The surface to be covered on the PAAR domain-containing protein from Klebsiella pneumoniae comprised a short N-terminal helix, neighbouring strands and several loops. The binder was an 85-residue minibinder. All structures and effects on binding described here were predicted by computer, and none was measured.

Target sequence: VAELESMLQRPVLHIFRGATIGSLTRHGGVIRETSGKSTLDGHYSARVGDKVVYPDGREATIICGAGKGRVMHGESMALVGSMLDNGDEIISTPQGCQMFVFREGDALPDGFLTVPGDKH

Starting binder sequence: SLSPEQRKKMREIAKVMAKQAKELLKLNGGKPFNSPLQQFQPKEIKELYDDLEKSKFDEDVLVYESDDLKIYLDKDLNWKVVPKQ

The predicted pose of the binder on its target:
């Protein structure tokens, strides 16, 4: 585990948290249901492909997340900061136990917060 | 059930997670958290996870304990860091 120990030497730069049922989006959506059974602090964890529901009953789909940083049964974990297929963004989460911690000089996991097929 | 070799490897990993625990407890407001080191998944952790998925366990497994904290592995393979009060 020498690789893990070396990661601890640098200051924390960024923290990202997993989204769950109850997470809100910038334009007023909420995650009401998830496709998996994994939990974070008692909340069902959302994954790429899960739906956000708006007050008017419309839905949007989560299209990016943690990438290879966290895969749950074949789909990556959704995060605060994940984008939806309608251009909206997850901005909050009720869970308080899970975090990704990136330190100065860390490389992001492959696909981290990357919209599929984007980036020119 | 977990083998003695699996438990030893789990304890070795948990010791590294414990080294950062005080810093991360401050960042998480003093509350229990899942260790973020699993996000990098070095080869040793991936091999352990493949073995553990076959073992099927329903209860949190205590894998490390010090005077200040405990670390458990849960059925979803989260490494829970819990401060002692």
């Amino acid at each position: 585990v020498a690789e893990l120990e070396s990661m601890l030497q640098r200051p924390v730069l960024h923290i990202f948290r997993g989204a769950t049922i109850g997470s809100l989006t910038r334009h007023g959506g909420v995650i009401r249901e998830t496709s998996g059974k994994s939990t974070l602090d008692g909340h069902y964890s959302a994954r790429v492909g899960d739906k956000v529901v708006y007050p008017d009953g419309r839905e949007a789909t989560i299209i990016c997340g943690a990438g290879k940083g966290r895969v749950m049964h074949g789909e990556s974990m959704a995060l605060v900061g994940s984008m939806l297929d309608n251009g909206d963004e997850i901005i909050s989460t009720p869970q308080g136990c899970q975090m990704f911690v990136f330190r100065e000089g860390d490389a992001l996991p492959d696909g981290f917060l990357t919209v599929p097929g984007d980036k020119h | 059930s977990l083998s003695p070799e699996q438990r030893k490897k789990m304890r070795e990993i948990a010791k590294v997670m414990a080294k950062q625990a005080k810093e991360l407890l401050k960042l998480n407001g003093g509350k229990p958290f899942n260790s973020p080191l699993q996000q990098f998944q070095p080869k040793e952790i991936k091999e352990l996870y493949d073995d553990l998925e076959k073992s099927k366990f329903d209860e949190d497994v205590l894998v490390y304990e010090s005077d200040d904290l405990k670390i458990y592995l849960d059925k979803d393979l989260n490494w829970k860091v819990v401060p002692k009060q």

The starting binder, which could not be placed reliably on the target, served as the first working design. Each candidate was made from the working design and replaced it only if predicted to be better.

The first candidate carried Phe33Tyr+Pro42Asp, and its predicted affinity increased relative to the start. A defined complex emerged, with Tyr33, in the binder's first strand, resting against target Met99. Binder loop residue Asp42 lay near the similarly charged target Glu3, hardly an obvious advantage. Neither mutation could be credited alone, and both were carried forward.

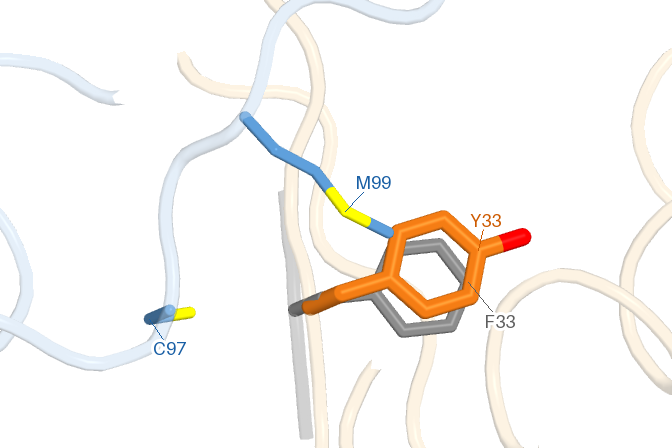
Phe33Tyr beside target Cys97 and Met99, with the old side chain gray, the new one orange and target residues blue. In every panel, a dashed line is a polar contact in that particular model; only those that persist from model to model count as bonds in the text.

The binder bearing Leu24Ile+Leu27Gln+Asn34Gly+Asn78Gln was predicted to engage the target less tightly than the working design, and lost its defined placement. Leu24 and Leu27, in the binder's first helix, had covered target Val12, Ile15, Met99 and Val101, while binder Asn34 had paired backbone to backbone with target Cys97 and Met99. Flexible glycine may have loosened that pairing.

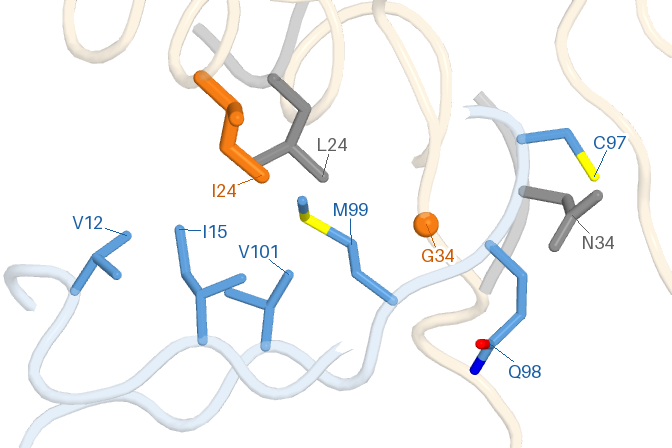
Asn34Gly and Leu24Ile with target Cys97, Gln98, Met99 and Val101.

After Tyr33Val+Asn78Asp, the modelled interface was plausibly about as stable as before, so the working design stood. Valine still packed against target Met99. In the binder's fourth strand, residue 78 traded a hydrogen bond to the backbone of target Thr39 for a salt bridge with target Arg70, a gain perhaps offset by hydrogen bonds lost elsewhere.

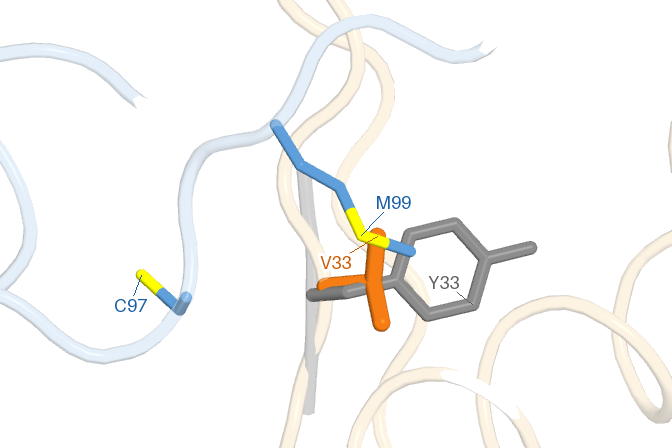
Tyr33Val beside target Cys97 and Met99.

With Asn28Glu+Pro32Val+Asp76Gln+Asn78Gln, predicted affinity decreased. Binder helix residue Asn28 had hydrogen-bonded to both Arg17 and the Gly96 backbone of the target. Glutamate, which lacks the amide's hydrogen-bond donor, made only a salt bridge to that arginine. Binder positions 76 and 78 also released target Thr39, so the cost may have been shared.

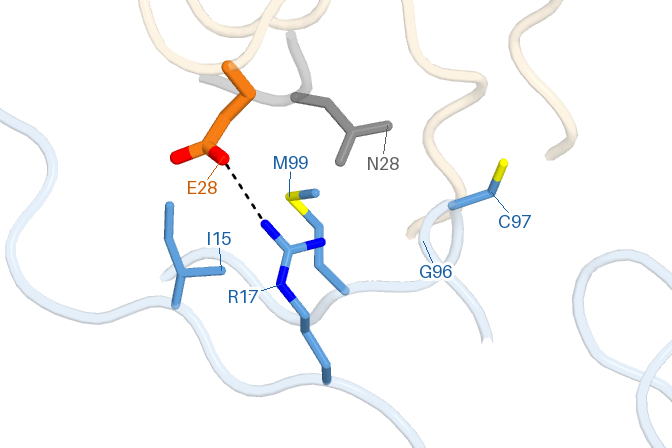
Asn28Glu with target Ile15, Arg17 and Gly96.

The candidate bearing Ile13Met+Leu27Gln+Ser35Val+Gln38Glu was expected to bind more tightly, and became the working design. Binder loop residue Glu38 kept the packing against target Gly69 and Arg70 and added a salt bridge to the latter, while binder Met13 reached target Leu4. These gains apparently outweighed reduced packing at binder position 27 and the loss of hydrogen bonds from positions 35 and 38 to the target backbone.

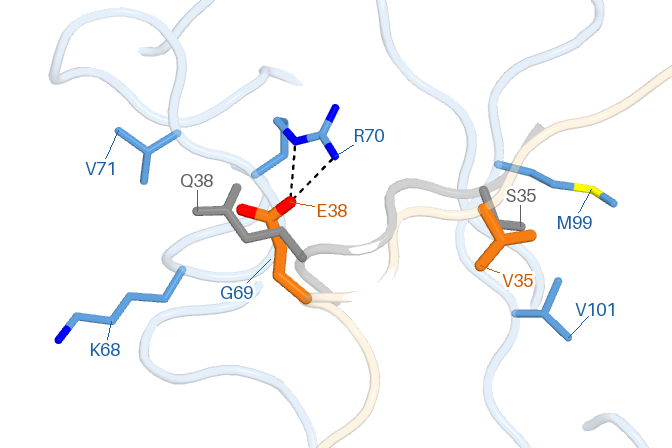
Gln38Glu and Ser35Val with target Gly69, Arg70, Met99 and Val101.

Phe40Leu+Asp42Glu left the modelled interface plausibly less stable. Binder Glu42 gained a salt bridge with target Arg10 and packing against target Met7. However, Leu40 in the same binder loop only grazed target Arg103, and binder Glu38 lost its packing. The new charge pair may have come at the expense of the loop's overall fit.

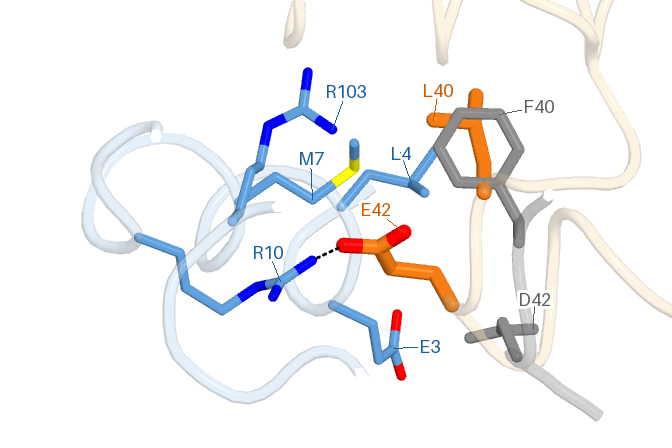
Asp42Glu and Phe40Leu with target Glu3, Met7, Arg10 and Arg103.

With Leu77Ile alone, predicted affinity increased, and the mutation was kept. Leucine, in the binder's fourth strand, had scarcely reached target Arg70, whereas isoleucine hydrogen-bonded to it through the main chain. Beta-branched residues favor extended conformations, so isoleucine probably helped by positioning the backbone.

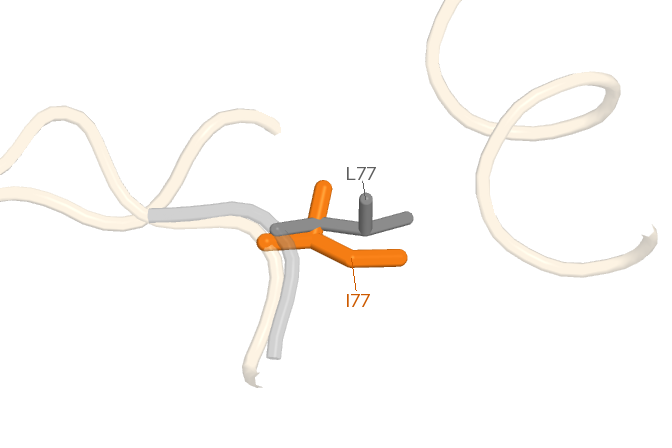
Leu77Ile, with no target residue near enough to be drawn.

The binder bearing Lys9Glu+Glu38Phe+Glu44Arg+Asn78Asp was predicted to hold the target less tightly. Its Phe38 found packing on target Phe100 and Pro109 but gave up the salt bridge to target Arg70, and a new bridge from binder Asp78 apparently did not compensate. In the binder's second helix, Arg44 lost glutamate's hydrogen bond to the backbone of target Val1.

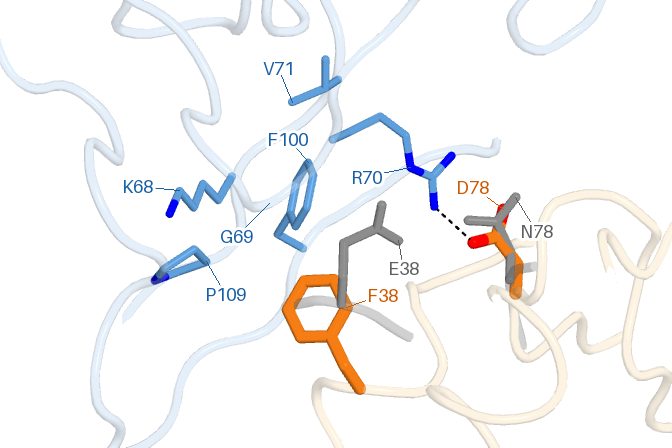
Glu38Phe and Asn78Asp with target Gly69, Arg70, Phe100 and Pro109.

After Val16Ile+Lys31Ile+Val35Ala+Asp42Arg, the modelled interface was plausibly far less stable, with no dependable binding arrangement. Binder Val16 had sat against target Leu4 and Glu5, where isoleucine might have been crowded, and alanine might have weakened the binder's first strand. Without new contacts to inspect, the cause remained uncertain.

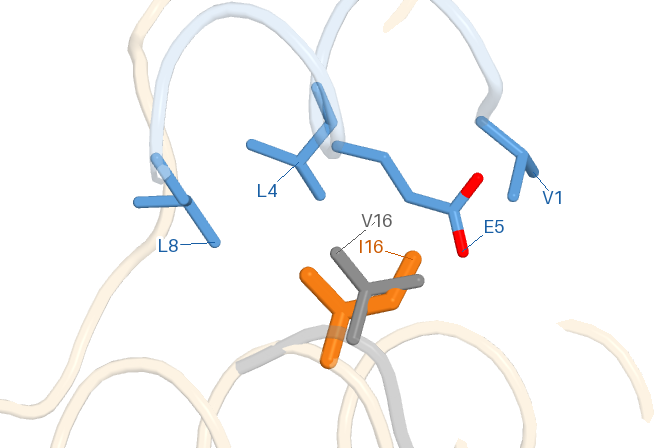
Val16Ile, laid onto the earlier design's pose, with target Val1, Leu4, Glu5 and Leu8.

With Asn34Leu+Phe40Val+Gln41Met+Asp42Met, predicted affinity fell sharply. Binder Leu34 preserved the strand pairing, which suggested that the trouble lay in the following loop. There Phe40 had by now settled against target Leu4 and Met7, and the smaller valine made no lasting contact. Binder Met41 also left target Ala107 and Leu108 for Leu4.

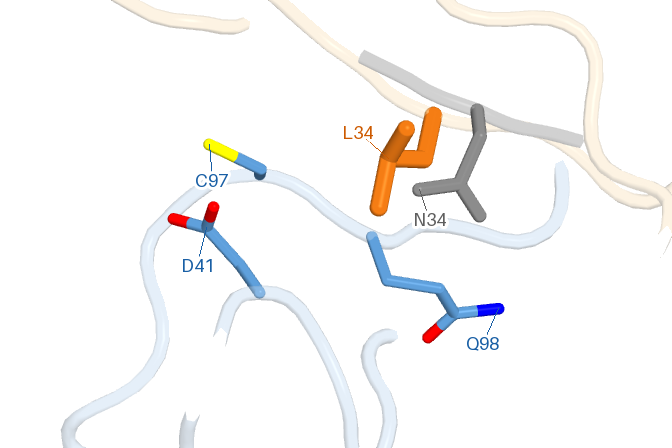
Asn34Leu beside target Asp41, Cys97 and Gln98.

The candidate bearing Tyr33Leu+Asp76Asn was expected to bind less tightly. Its Leu33 still touched target Met99, and its Asn76 kept a backbone hydrogen bond to target Arg70, so the local contacts offered no explanation. Farther away, binder Lys19 lost its salt bridge to target Glu5, and binder Phe40 left target Met7.

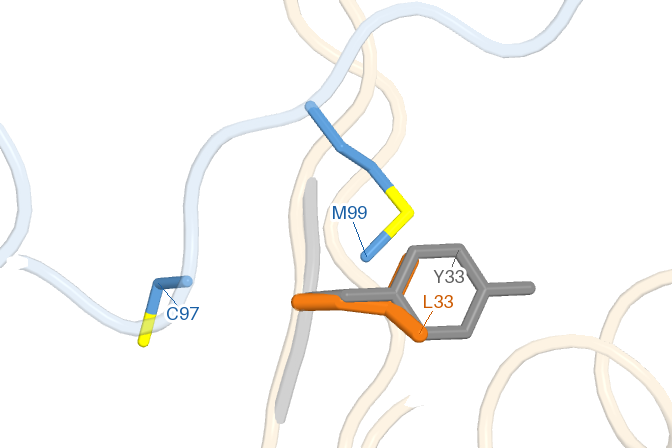
Tyr33Leu beside target Cys97 and Met99.

Glu38Asn left the modelled interface plausibly less stable. The shorter, neutral side chain hydrogen-bonded to the backbone of target Lys68, abandoning both the packing and the salt bridge at target Arg70. Binder Asp76 formed a bridge instead, but it and Ile77 lost their backbone bonds to that arginine. This single mutation suggested that glutamate's reach and charge organized the whole cluster.

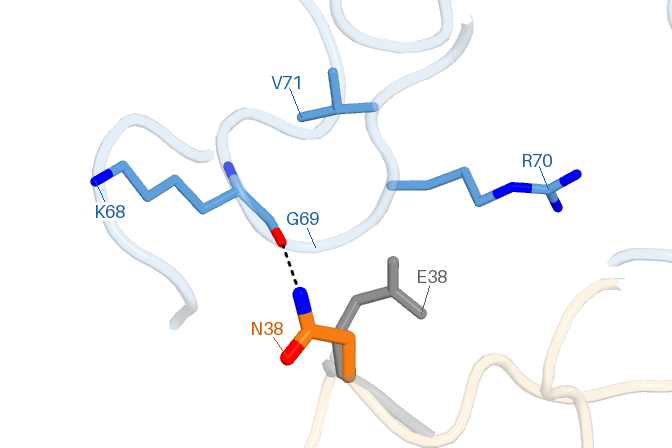
Glu38Asn with target Lys68, Gly69, Arg70 and Val71.

With Lys31Tyr+Tyr33Gly, predicted affinity decreased greatly, and the binder could no longer be placed with confidence. Its Lys31 had made no persistent contact, whereas its Tyr33 had covered target Met99. Glycine, which removes the side chain and tends to destabilize strands, was the likelier cause.

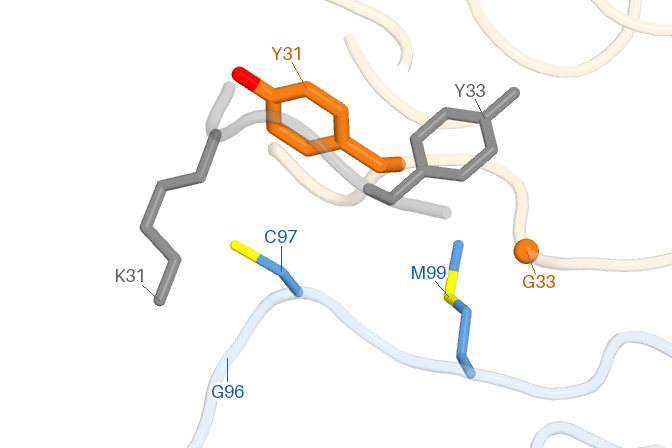
Tyr33Gly and Lys31Tyr, laid onto the earlier design's pose, with target Gly96, Cys97 and Met99.

The binder bearing Leu24Ile+Asn34Gln was predicted to engage the target far less tightly. Its Ile24 touched more hydrophobic target residues than leucine had, and its Gln34 kept the strand pairing, so neither site explained the drop. Altered shape may have shifted the binder, whose Lys19, Phe40 and Ile77 lost contacts with target Glu5, Leu4 and Arg70, respectively.

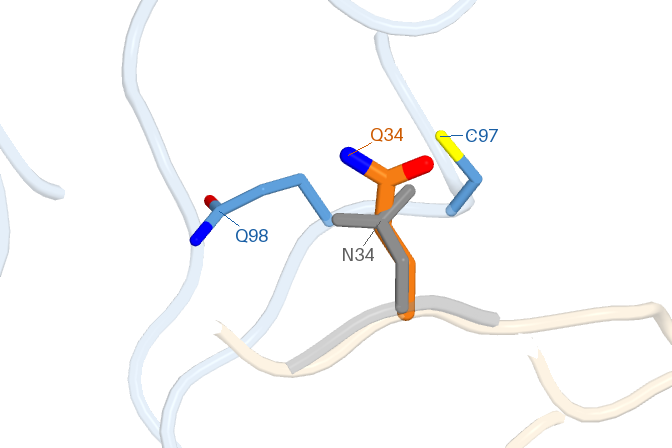
Asn34Gln beside target Cys97 and Gln98.

After Phe40Tyr+Lys80Arg, the modelled interface was plausibly more stable, and both mutations were retained. Tyrosine preserved the aromatic packing on target Leu4 and Met7, and nearby binder Asp42 gained a hydrogen bond to the backbone of target Val1. Binder position 80 had no lasting target contact before or after, although an indirect contribution remained possible.

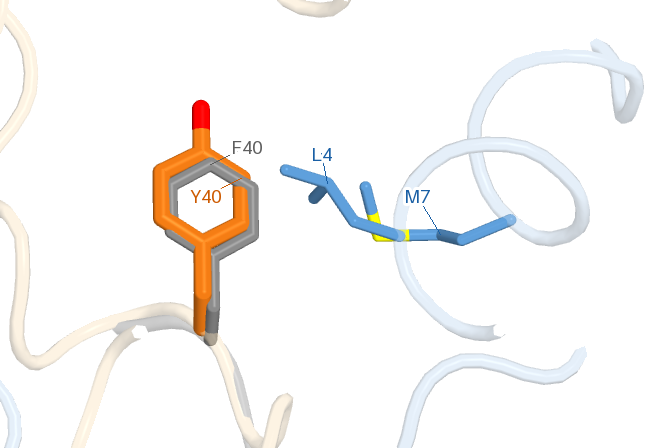
Phe40Tyr beside target Leu4 and Met7.

With Gln20His+Lys26Glu, predicted affinity decreased. In the binder's first helix, Gln20 had packed against target Leu8 while hydrogen-bonding to target Arg103. Histidine stayed on that leucine and bonded to its backbone, but lost the arginine. Glutamine's link between the target's helix and strand may have mattered, since binder position 26 remained outside the interface.

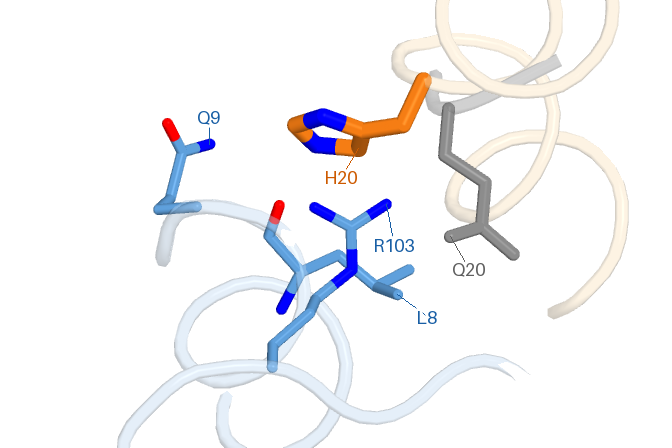
Gln20His with target Leu8, Gln9 and Arg103.

The candidate bearing Gln20His+Ile45Phe was expected to bind far less tightly. Histidine again lost target Arg103. Phe45, in the binder's second helix, touched target Leu4 as isoleucine had, but binder Tyr40 left that leucine. The steeper decline suggested crowding by the larger ring.

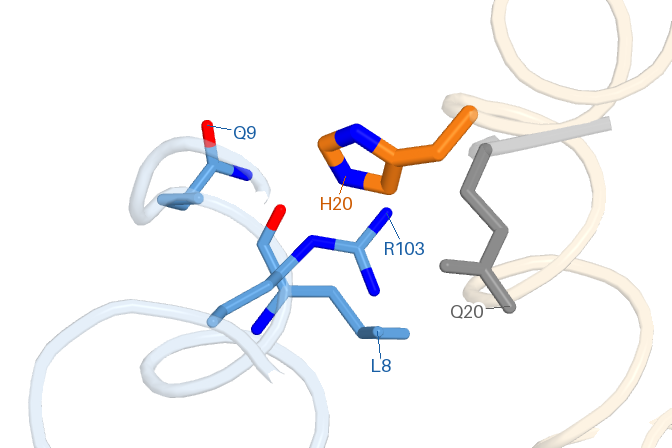
Gln20His beside target Leu8, Gln9 and Arg103.

The best design overall was therefore the one formed by Phe40Tyr+Lys80Arg. Relative to the start, it carried Ile13Met+Leu27Gln+Phe33Tyr+Ser35Val+Gln38Glu+Phe40Tyr+Pro42Asp+Leu77Ile+Lys80Arg and was predicted to bind far better, through a confidently modelled interface.

Final binder sequence: SLSPEQRKKMREMAKVMAKQAKELLKQNGGKPYNVPLEQYQDKEIKELYDDLEKSKFDEDVLVYESDDLKIYLDKDINWRVVPKQ

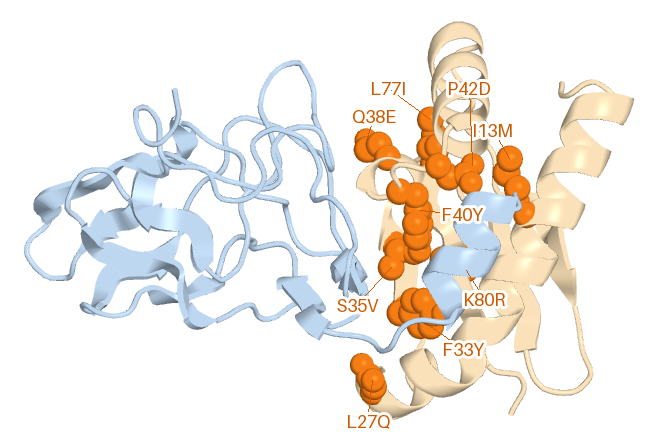
The whole final complex, with the target pale blue, the binder pale orange and side chains that differ from the start as orange spheres.

The predictions favored a binder that held three parts of this target together. Along target Cys97 to Val101, they favored backbone pairing through binder Asn34, flanked by packing from Leu24 and a side chain such as tyrosine at 33. Around target Arg70, they favored a long acidic side chain at binder position 38 and beta-branched Ile77, with hydrogen bonds from positions 76 to 78. On the target's helix, they favored an aromatic ring at binder position 40, modest hydrophobic residues at 16 and 45, and positively charged Lys19. The binder's Gln20 and Asn28 added amide hydrogen bonds to target Arg103 and Arg17.

The predictions disfavored asparagine at binder position 38. They also went against candidates with glycine in the first strand, isoleucine at 24, replacements for Asn34, smaller aliphatic residues at 40, histidine at 20 or phenylalanine at 45, although these were tested only alongside other mutations. New salt bridges generally did not pay when established contacts were lost with them, the exception being the candidate that introduced Glu38.